The target is the Cupin 2 conserved barrel domain-containing protein from Candidatus Kaiserbacteria.

Target sequence: MEKHVIVRKGEISEMLASPSNPGKKMFPPFGGFEGQKSAFRLLEDTTVSNSPEIHETEGDLWLCLQGEVQFTCGGTLTEPQEVAPNEISGRAIEGSETMTLHEGDWLWIPPGVAHMHAAEKTTRLIIIKIPGLTKS

Starting nanobody binder, numbered sequentially along the chain: EVQLVESGGGLVQPGGSLRLSCTTSTSKFDVLLMGWYRQAPGKQRELVASITSEEKIRYADSMKGRFTISRDNARNTVFLEMNNLTTEDTAVYYCNALVTFDGSPISDYWGQGTQVTVSS

This is the structural model for those sequences.
């Protein structure tokens, strides 16, 4: 049975102060989320790139909390393959726009929009997945 | 942490068979897709076969039905059975896995590759 959860600034600050390591780190659900799935997550990417993907029924709301991150959005996935229900992965994205998010920037990615992101250094991000949407 | 452990490559005569295996070790991530790619000298890496956790299979058009992919979800292990091998199948075969953590962005990981050599 899922319930409301408060996330306190102190938990976020503690996670942001932790040392970084090369690779991808997903911070565990905040205190009240133990044993539950969370619609929003804090992740850290250090010198990594993520696979191109399309979410057919979810939108992604991104916030750059710390550092910088490059997003590539729009266009068409090459070699698309459904890897889970309503989740498509591809090898690359053609005809897309690349942009850099800085601290405090928000990015909304509607369902059906191809995207990927990459970080040359350490970036810490919040992603909020908004389910129940259809392609725009 | 995600680690891919490959096995099963080697030298085989034309007409022979090999079975490749690859285990994706992770305690934190869901493994959505596993598969095999190959790269012959001077050529681009190409898909051989892939399989999702729901056992949805994709083969490259060029494989002619000689290869069979399968998966053990309990062990996150993917297998490639390769039959009636020819010298044209000589390549480095790479294991690939697509993983996610609780709906986070999909990340891919690659093995170091295993050599398959078909020669008499």
């Amino acid at each position: 049975m899922e319930k409301h959860v408060i996330v306190r600034k102190g938990e976020i600050s503690e996670m942001l102060a932790s040392p970084s390591n090369p690779g991808k780190k997903m911070f565990p659900p905040f205190g009240g989320f133990e044993g539950q799935k969370s619609a929003f997550r804090l992740l850290e990417d250090t010198t990594v790139s993520n696979s191109p993907e399309i979410h057919e029924t979810e939108g992604d709301l991104w916030l750059c909390l710390q550092g910088e991150v490059q997003f590539t959005c729009g266009g068409t996935l090459t070699e698309p393959q459904e890897v889970a229900p309503n989740e498509i992965s591809g090898r690359a994205i053609e005809g897309s726009e690349t942009m850099t998010l800085h601290e405090g920037d928000w990015l909304w990615i509607p369902p059906g929009v191809a995207h990927m992101h990459a970080a040359e250094k350490t970036t810490r991000l919040i992603i909020i997945k908004i389910p129940g949407l259809t392609k725009s | 942490e995600v680690q891919l452990v490959e096995s099963g490559g080697g030298l085989v005569q034309p007409g022979g068979s090999l079975r490749l295996s690859c285990t994706t070790s992770t305690s934190k991530f869901d493994v959505l897709l596993m598969g095999w790619y190959r790269q012959a000298p001077g050529k681009q890496r190409e898909l051989v076969a892939s399989i999702t956790s729901e056992e949805k299979i994709r083969y490259a058009d060029s494989m002619k039905g000689r290869f069979t992919i399968s998966r053990d979800n309990a062990r996150n292990t993917v297998f490639l059975e390769m039959n009636n091998l020819t010298t044209e199948d000589t390549a480095v075969y790479y294991c690939n896995a697509l993983v996610t953590f609780d709906g986070s962005p999909i990340s891919d990981y690659w093995g170091q590759g295993t050599q398959v050599t078909v020669s008499s």

All structures and binding outcomes here are computed predictions, not experimental measurements.

Problem: The binder takes L to Y at position 33, L to P at 98, F to S at 101 and D to T at 108. Originally, L33 contacts target Q81 and V83, L98 grazes the target, F101 meets target M26, and D108 hydrogen-bonds to target S51. How well does the variant bind?

Solution: Probably far less well, so the starting design remains the running best. No reliable binding pose emerges, and no single substitution can be blamed.

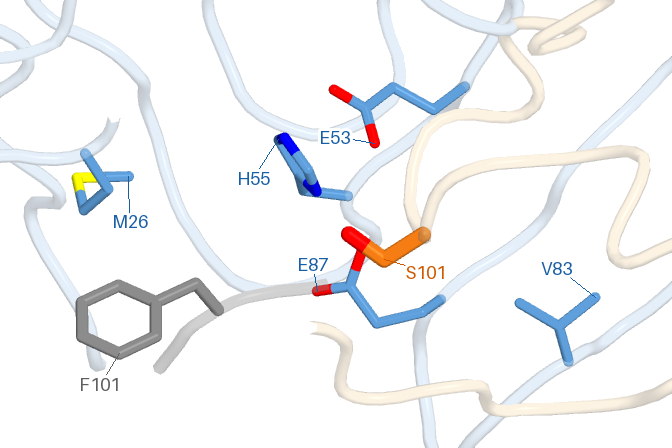
F to S at position 101, overlaid on the earlier pose, with the old side chain gray, the new one orange and target M26, E53, H55, V83 and E87 blue. Throughout, dashed lines are the polar contacts of just the one model drawn; the discussion ignores those that don't recur across predictions.

Problem: Binder I106 rests against target S51 and E53, hydrogen-bonding to both through its backbone. Is I to N at position 106 an upgrade over the running best?

Solution: No, it is a predicted sideways move and is dropped. Asparagine loses the S51 contacts but adds a hydrogen bond to E53, which may compensate.

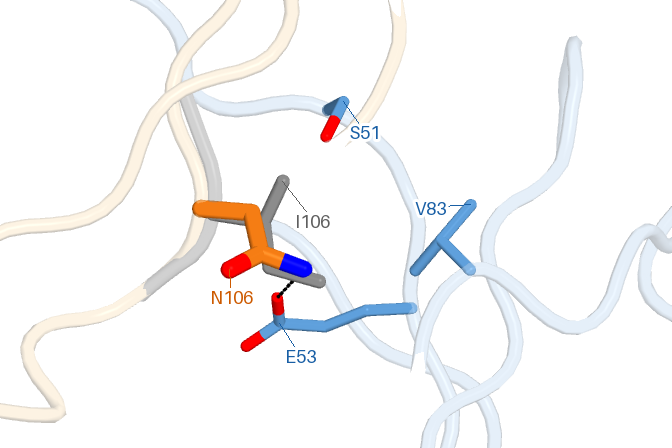
I to N at position 106, with target S51, E53 and V83.

Problem: Binder D102 forms a salt bridge with target K37 and a backbone hydrogen bond to target R41. Statement: D to Y at position 102 would impair recognition. True?

Solution: Not true; predicted recognition stays steady, and the running best stands. Tyrosine keeps only the backbone bond, suggesting that the salt bridge is dispensable.

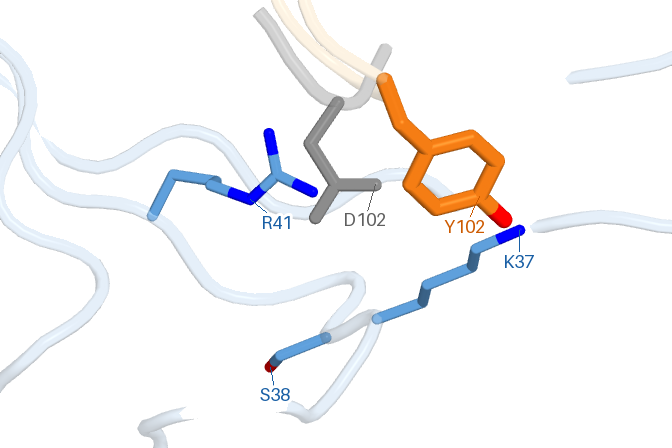
D to Y at position 102, with target K37, S38 and R41.

Problem: Binder D108 hydrogen-bonds to target S51 through both backbone and side chain. Identify the impact of D to R at position 108.

Solution: Predicted binding strength is essentially unaffected, and aspartate stays. Arginine only brushes S51, so those bonds seem inessential here.

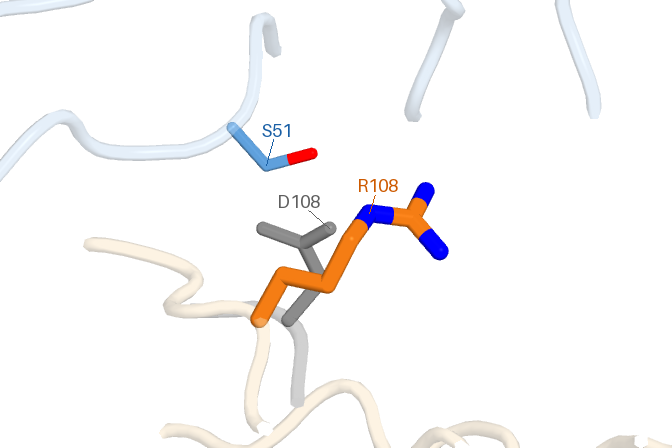
D to R at position 108, with target S51.

Problem: This round combines L to I at position 98, F to R at 101, D to E at 102 and I to F at 106. On the target, the old residues respectively graze V83, touch M26, bond to K37 and R41, and meet S51 and E53. Does the variant hold on more tightly?

Solution: Yes, as modelled, and it becomes the running best. Binder I98 and F106 both reach target V83, and F106 also meets target E87. Binder R101 hydrogen-bonds to the target's M26 backbone, while E102 lacks the bridge to target K37. Better burial of V83 may help, though no substitution is tested alone.

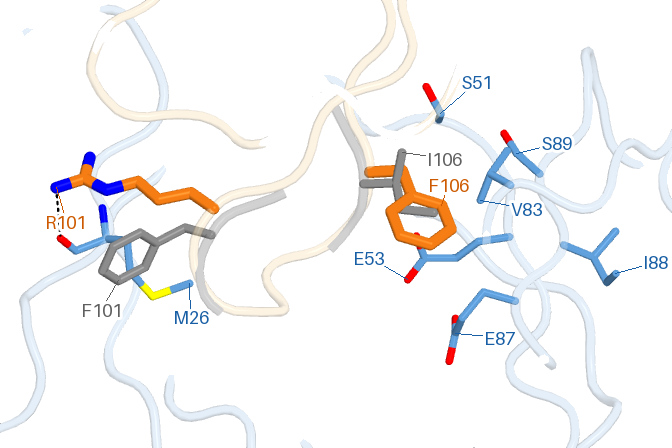
I to F at position 106 and F to R at 101, with target M26, S51, E53, V83 and E87.

Problem: Binder D108 still hydrogen-bonds to target S51. If you tried D to Y at position 108, what would you anticipate?

Solution: A predicted decline, so aspartate stays. Tyrosine lies against target S51 and hydrogen-bonds to S89, but binder positions 106 and 108 lose their S51 bonds. Since arginine is tolerated in an earlier round, the rigid ring may be displacing the loop.

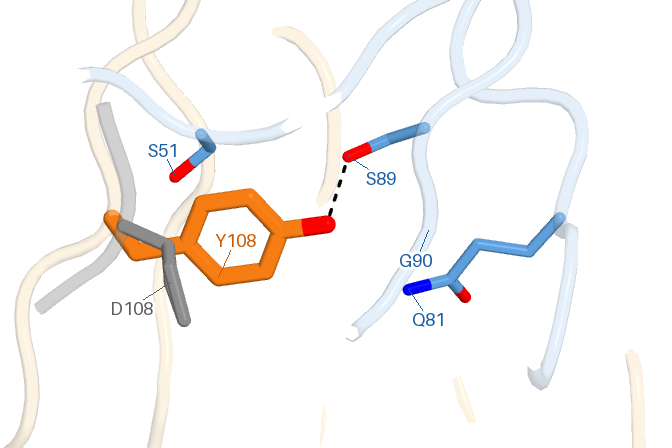
D to Y at position 108, with target S51, Q81 and S89.

Problem: Consider L to F at position 33, E to K at 102, S to R at 104 and F to V at 106. The old residues' target partners are, respectively, Q81 and V83; R41; M26, faintly; and S51, E53, V83 and E87. How well does the binder bind afterward?

Solution: Probably far less well, and all four are discarded. The variant cannot be placed dependably on the target, leaving the cause unresolved.

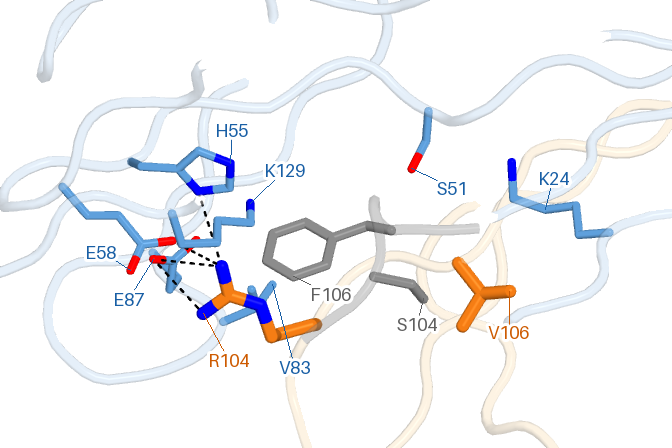
F to V at position 106 and S to R at 104, with target K24, S51, V83, E87 and K129.

Problem: Binder T52, in CDR2, sits against target V83. Is T to I at position 52 an upgrade?

Solution: No, it is a large predicted downgrade, and threonine stays. Without a trustworthy pose, contacts offer no explanation, though the larger side chain may not fit.

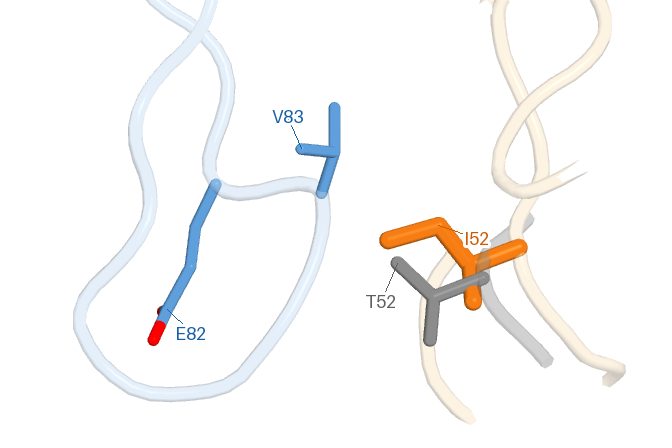
T to I at position 52, with target E82 and V83.

Problem: Binder S107 lightly touches target K24, N50 and S51. Statement: S to F at position 107 would impair recognition. True?

Solution: True, predicted recognition suffers, so serine stays. The ring presses against K24 and N50, while binder R101 nears the similarly charged target R41 and binder E102 loses its bond to R41. The bulk may shift the loop unfavorably.

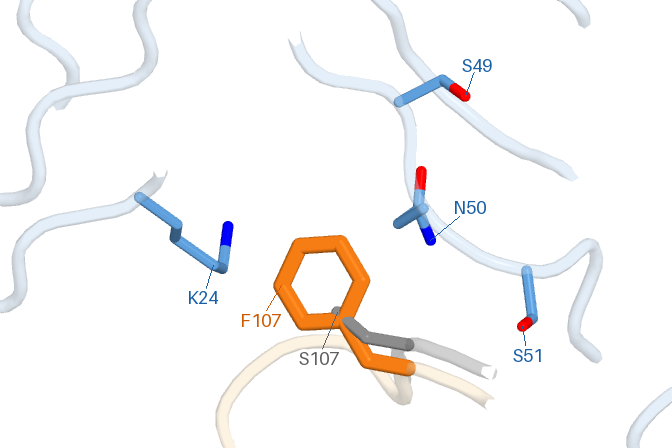
S to F at position 107, with target K24, N50 and S51.

Problem: Binder F106 lies against target E53, V83 and E87, with backbone bonds to S51 and E53. Identify the impact of F to W at position 106.

Solution: Computed binding strength decreases, so phenylalanine stays. Tryptophan additionally reaches target H55, I88 and S89, but binder Y37 loses its hydrogen bond to target Q81, and binder I98 leaves V83. The larger ring apparently gains contacts at other residues' expense.

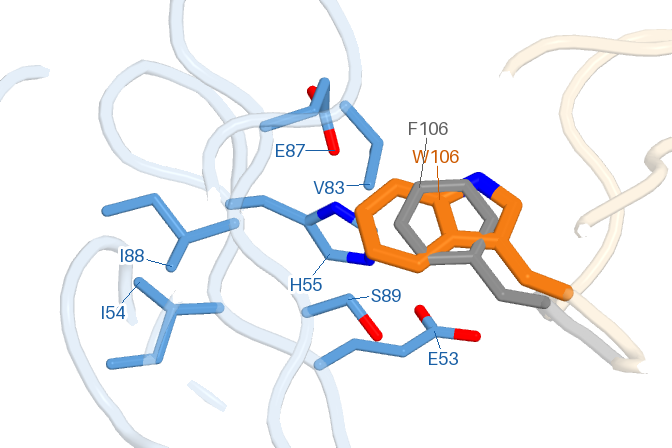
F to W at position 106, with target E53, H55, V83, E87, I88 and S89.

Problem: This round makes L to H at position 33, P to F at 105, F to I at 106 and D to N at 108. Binder P105 nestles among target L43, N50, W62 and H117, while the others cover target S51, E53, Q81, V83 and E87. Does the variant hold on more tightly?

Solution: Seemingly not; its predicted grip loosens greatly, and the running best stands. No credible pose is available to separate the four effects.

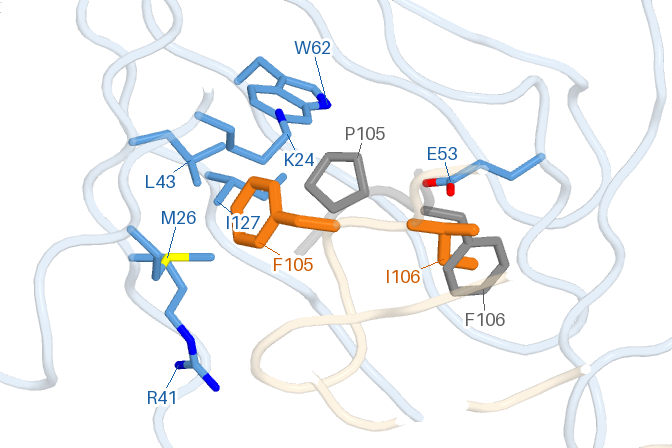
P to F at position 105 and F to I at 106, overlaid on the earlier pose, with target K24, L43, E53 and W62.

Problem: Binder P105 contacts target L43, N50, W62 and H117. If you tried P to D at position 105, what would you anticipate?

Solution: A predicted improvement, giving a new running best. Aspartate keeps N50 and H117 and forms a salt bridge with target K24, despite the like charge of target D45 nearby. Binder R101 gains contacts with target K24, K25 and L43, so both charge pairing and loop rearrangement may contribute.

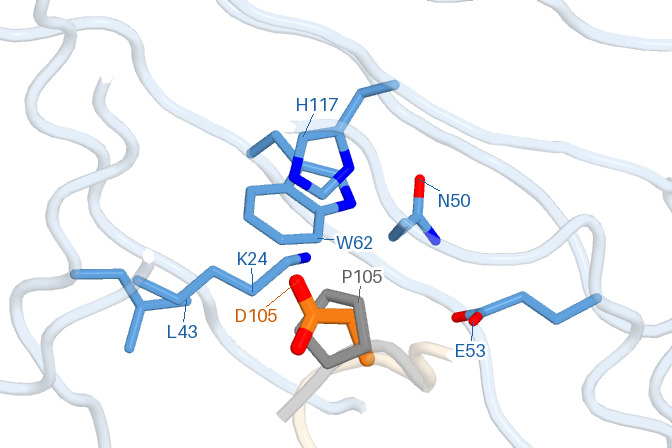
P to D at position 105, with target K24, L43, N50, W62 and H117.

Problem: Binder S107 now touches and hydrogen-bonds to target K24. After S to F at position 107 in this setting, how well does the binder bind?

Solution: Probably less well, and serine is retained. Phenylalanine meets target K24 and N50 without that bond, and binder R101 loses its recent gains. Again, bulk seems to disturb the loop.

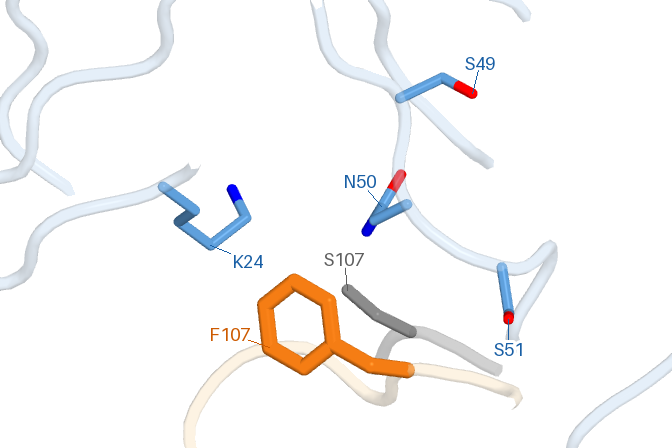
S to F at position 107, with target K24, S49, N50 and S51.

Problem: Binder S104 makes a backbone hydrogen bond to target K129. Is S to L at position 104 an upgrade?

Solution: Yes, it is a predicted upgrade and becomes the running best. Leucine keeps the bond and settles against target R41, I127 and K129, although binder G103 loses its own K129 bond. Leucine probably suits the nonpolar surface formed by isoleucine and the stems of arginine and lysine.

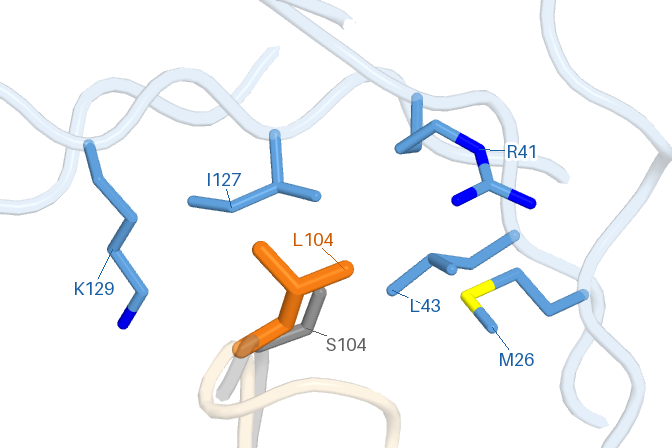
S to L at position 104, with target R41, I127 and K129.

Problem: Consider F to N at position 29, G to Y at 103, L to T at 104 and D to P at 108. On the target, the old residues respectively graze K24, graze K129, cover R41, I127 and K129, and bond to S51. Does the variant hold on more tightly?

Solution: Seemingly not; its modelled grip loosens, and it is dropped. Binder Y103 reaches target A84 and E87, but N29 finds no stable partner and P108 cannot keep the S51 bonds. Binder T104 trades nonpolar contact for a hydrogen bond to R41, a plausible cost that this round cannot isolate.

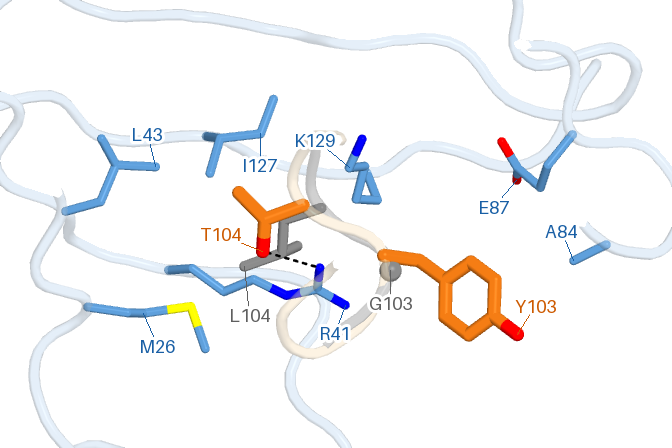
L to T at position 104 and G to Y at 103, with target R41, A84, E87, I127 and K129.

Problem: Binder E55, in CDR2, has no lasting contact with the target. Identify the impact of E to G at position 55.

Solution: Expected binding strength is about the same, and glutamate stays. Glycine makes no lasting contact either, which probably explains the indifference.

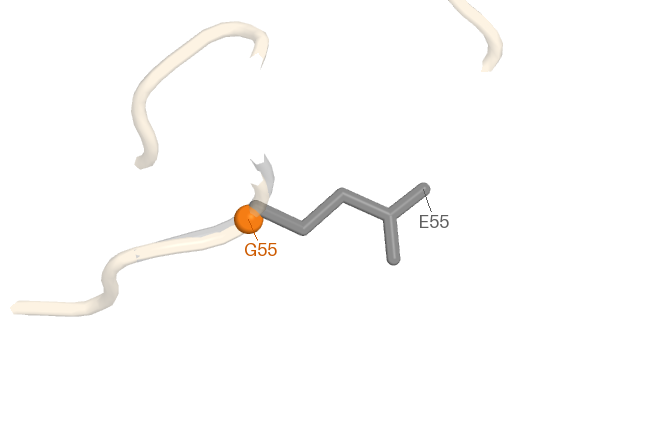
E to G at position 55, with no target residue close enough to draw.

The overall best design carries I98, R101, E102, L104, D105 and F106, all in CDR3. It is predicted to bind far better than the start, with moderate confidence in its interface.

Final sequence: EVQLVESGGGLVQPGGSLRLSCTTSTSKFDVLLMGWYRQAPGKQRELVASITSEEKIRYADSMKGRFTISRDNARNTVFLEMNNLTTEDTAVYYCNAIVTREGLDFSDYWGQGTQVTVSS

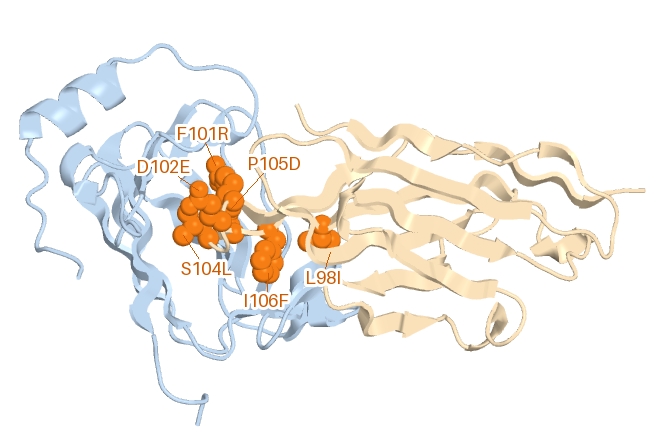
The final complex, with the target pale blue, the binder pale orange and side chains that differ from the start as orange spheres.

The predictions favor a binder that surrounds target V83 with largely nonpolar side chains: L32, L33, T52, I98 and F106. Nearby, binder S50 hydrogen-bonds to target Q81, and binder K56 pairs with target E82.

In CDR3, the best-supported choices are leucine at 104, against target I127, and aspartate at 105, beside target H117, although its salt bridge to target K24 is absent from the final model. Binder R101 and E102 complement target D45 and R41, while the binder's backbone at 106 bonds to target S51 and E53; the substitutions at these three positions are supported only as a group with I98.

The predictions favor keeping small, polar residues at binder positions 52 and 107, and avoiding isoleucine at 52, tryptophan at 106, phenylalanine at 107 and tyrosine at 108. Added bulk appears to pay only where it leaves neighboring contacts largely intact.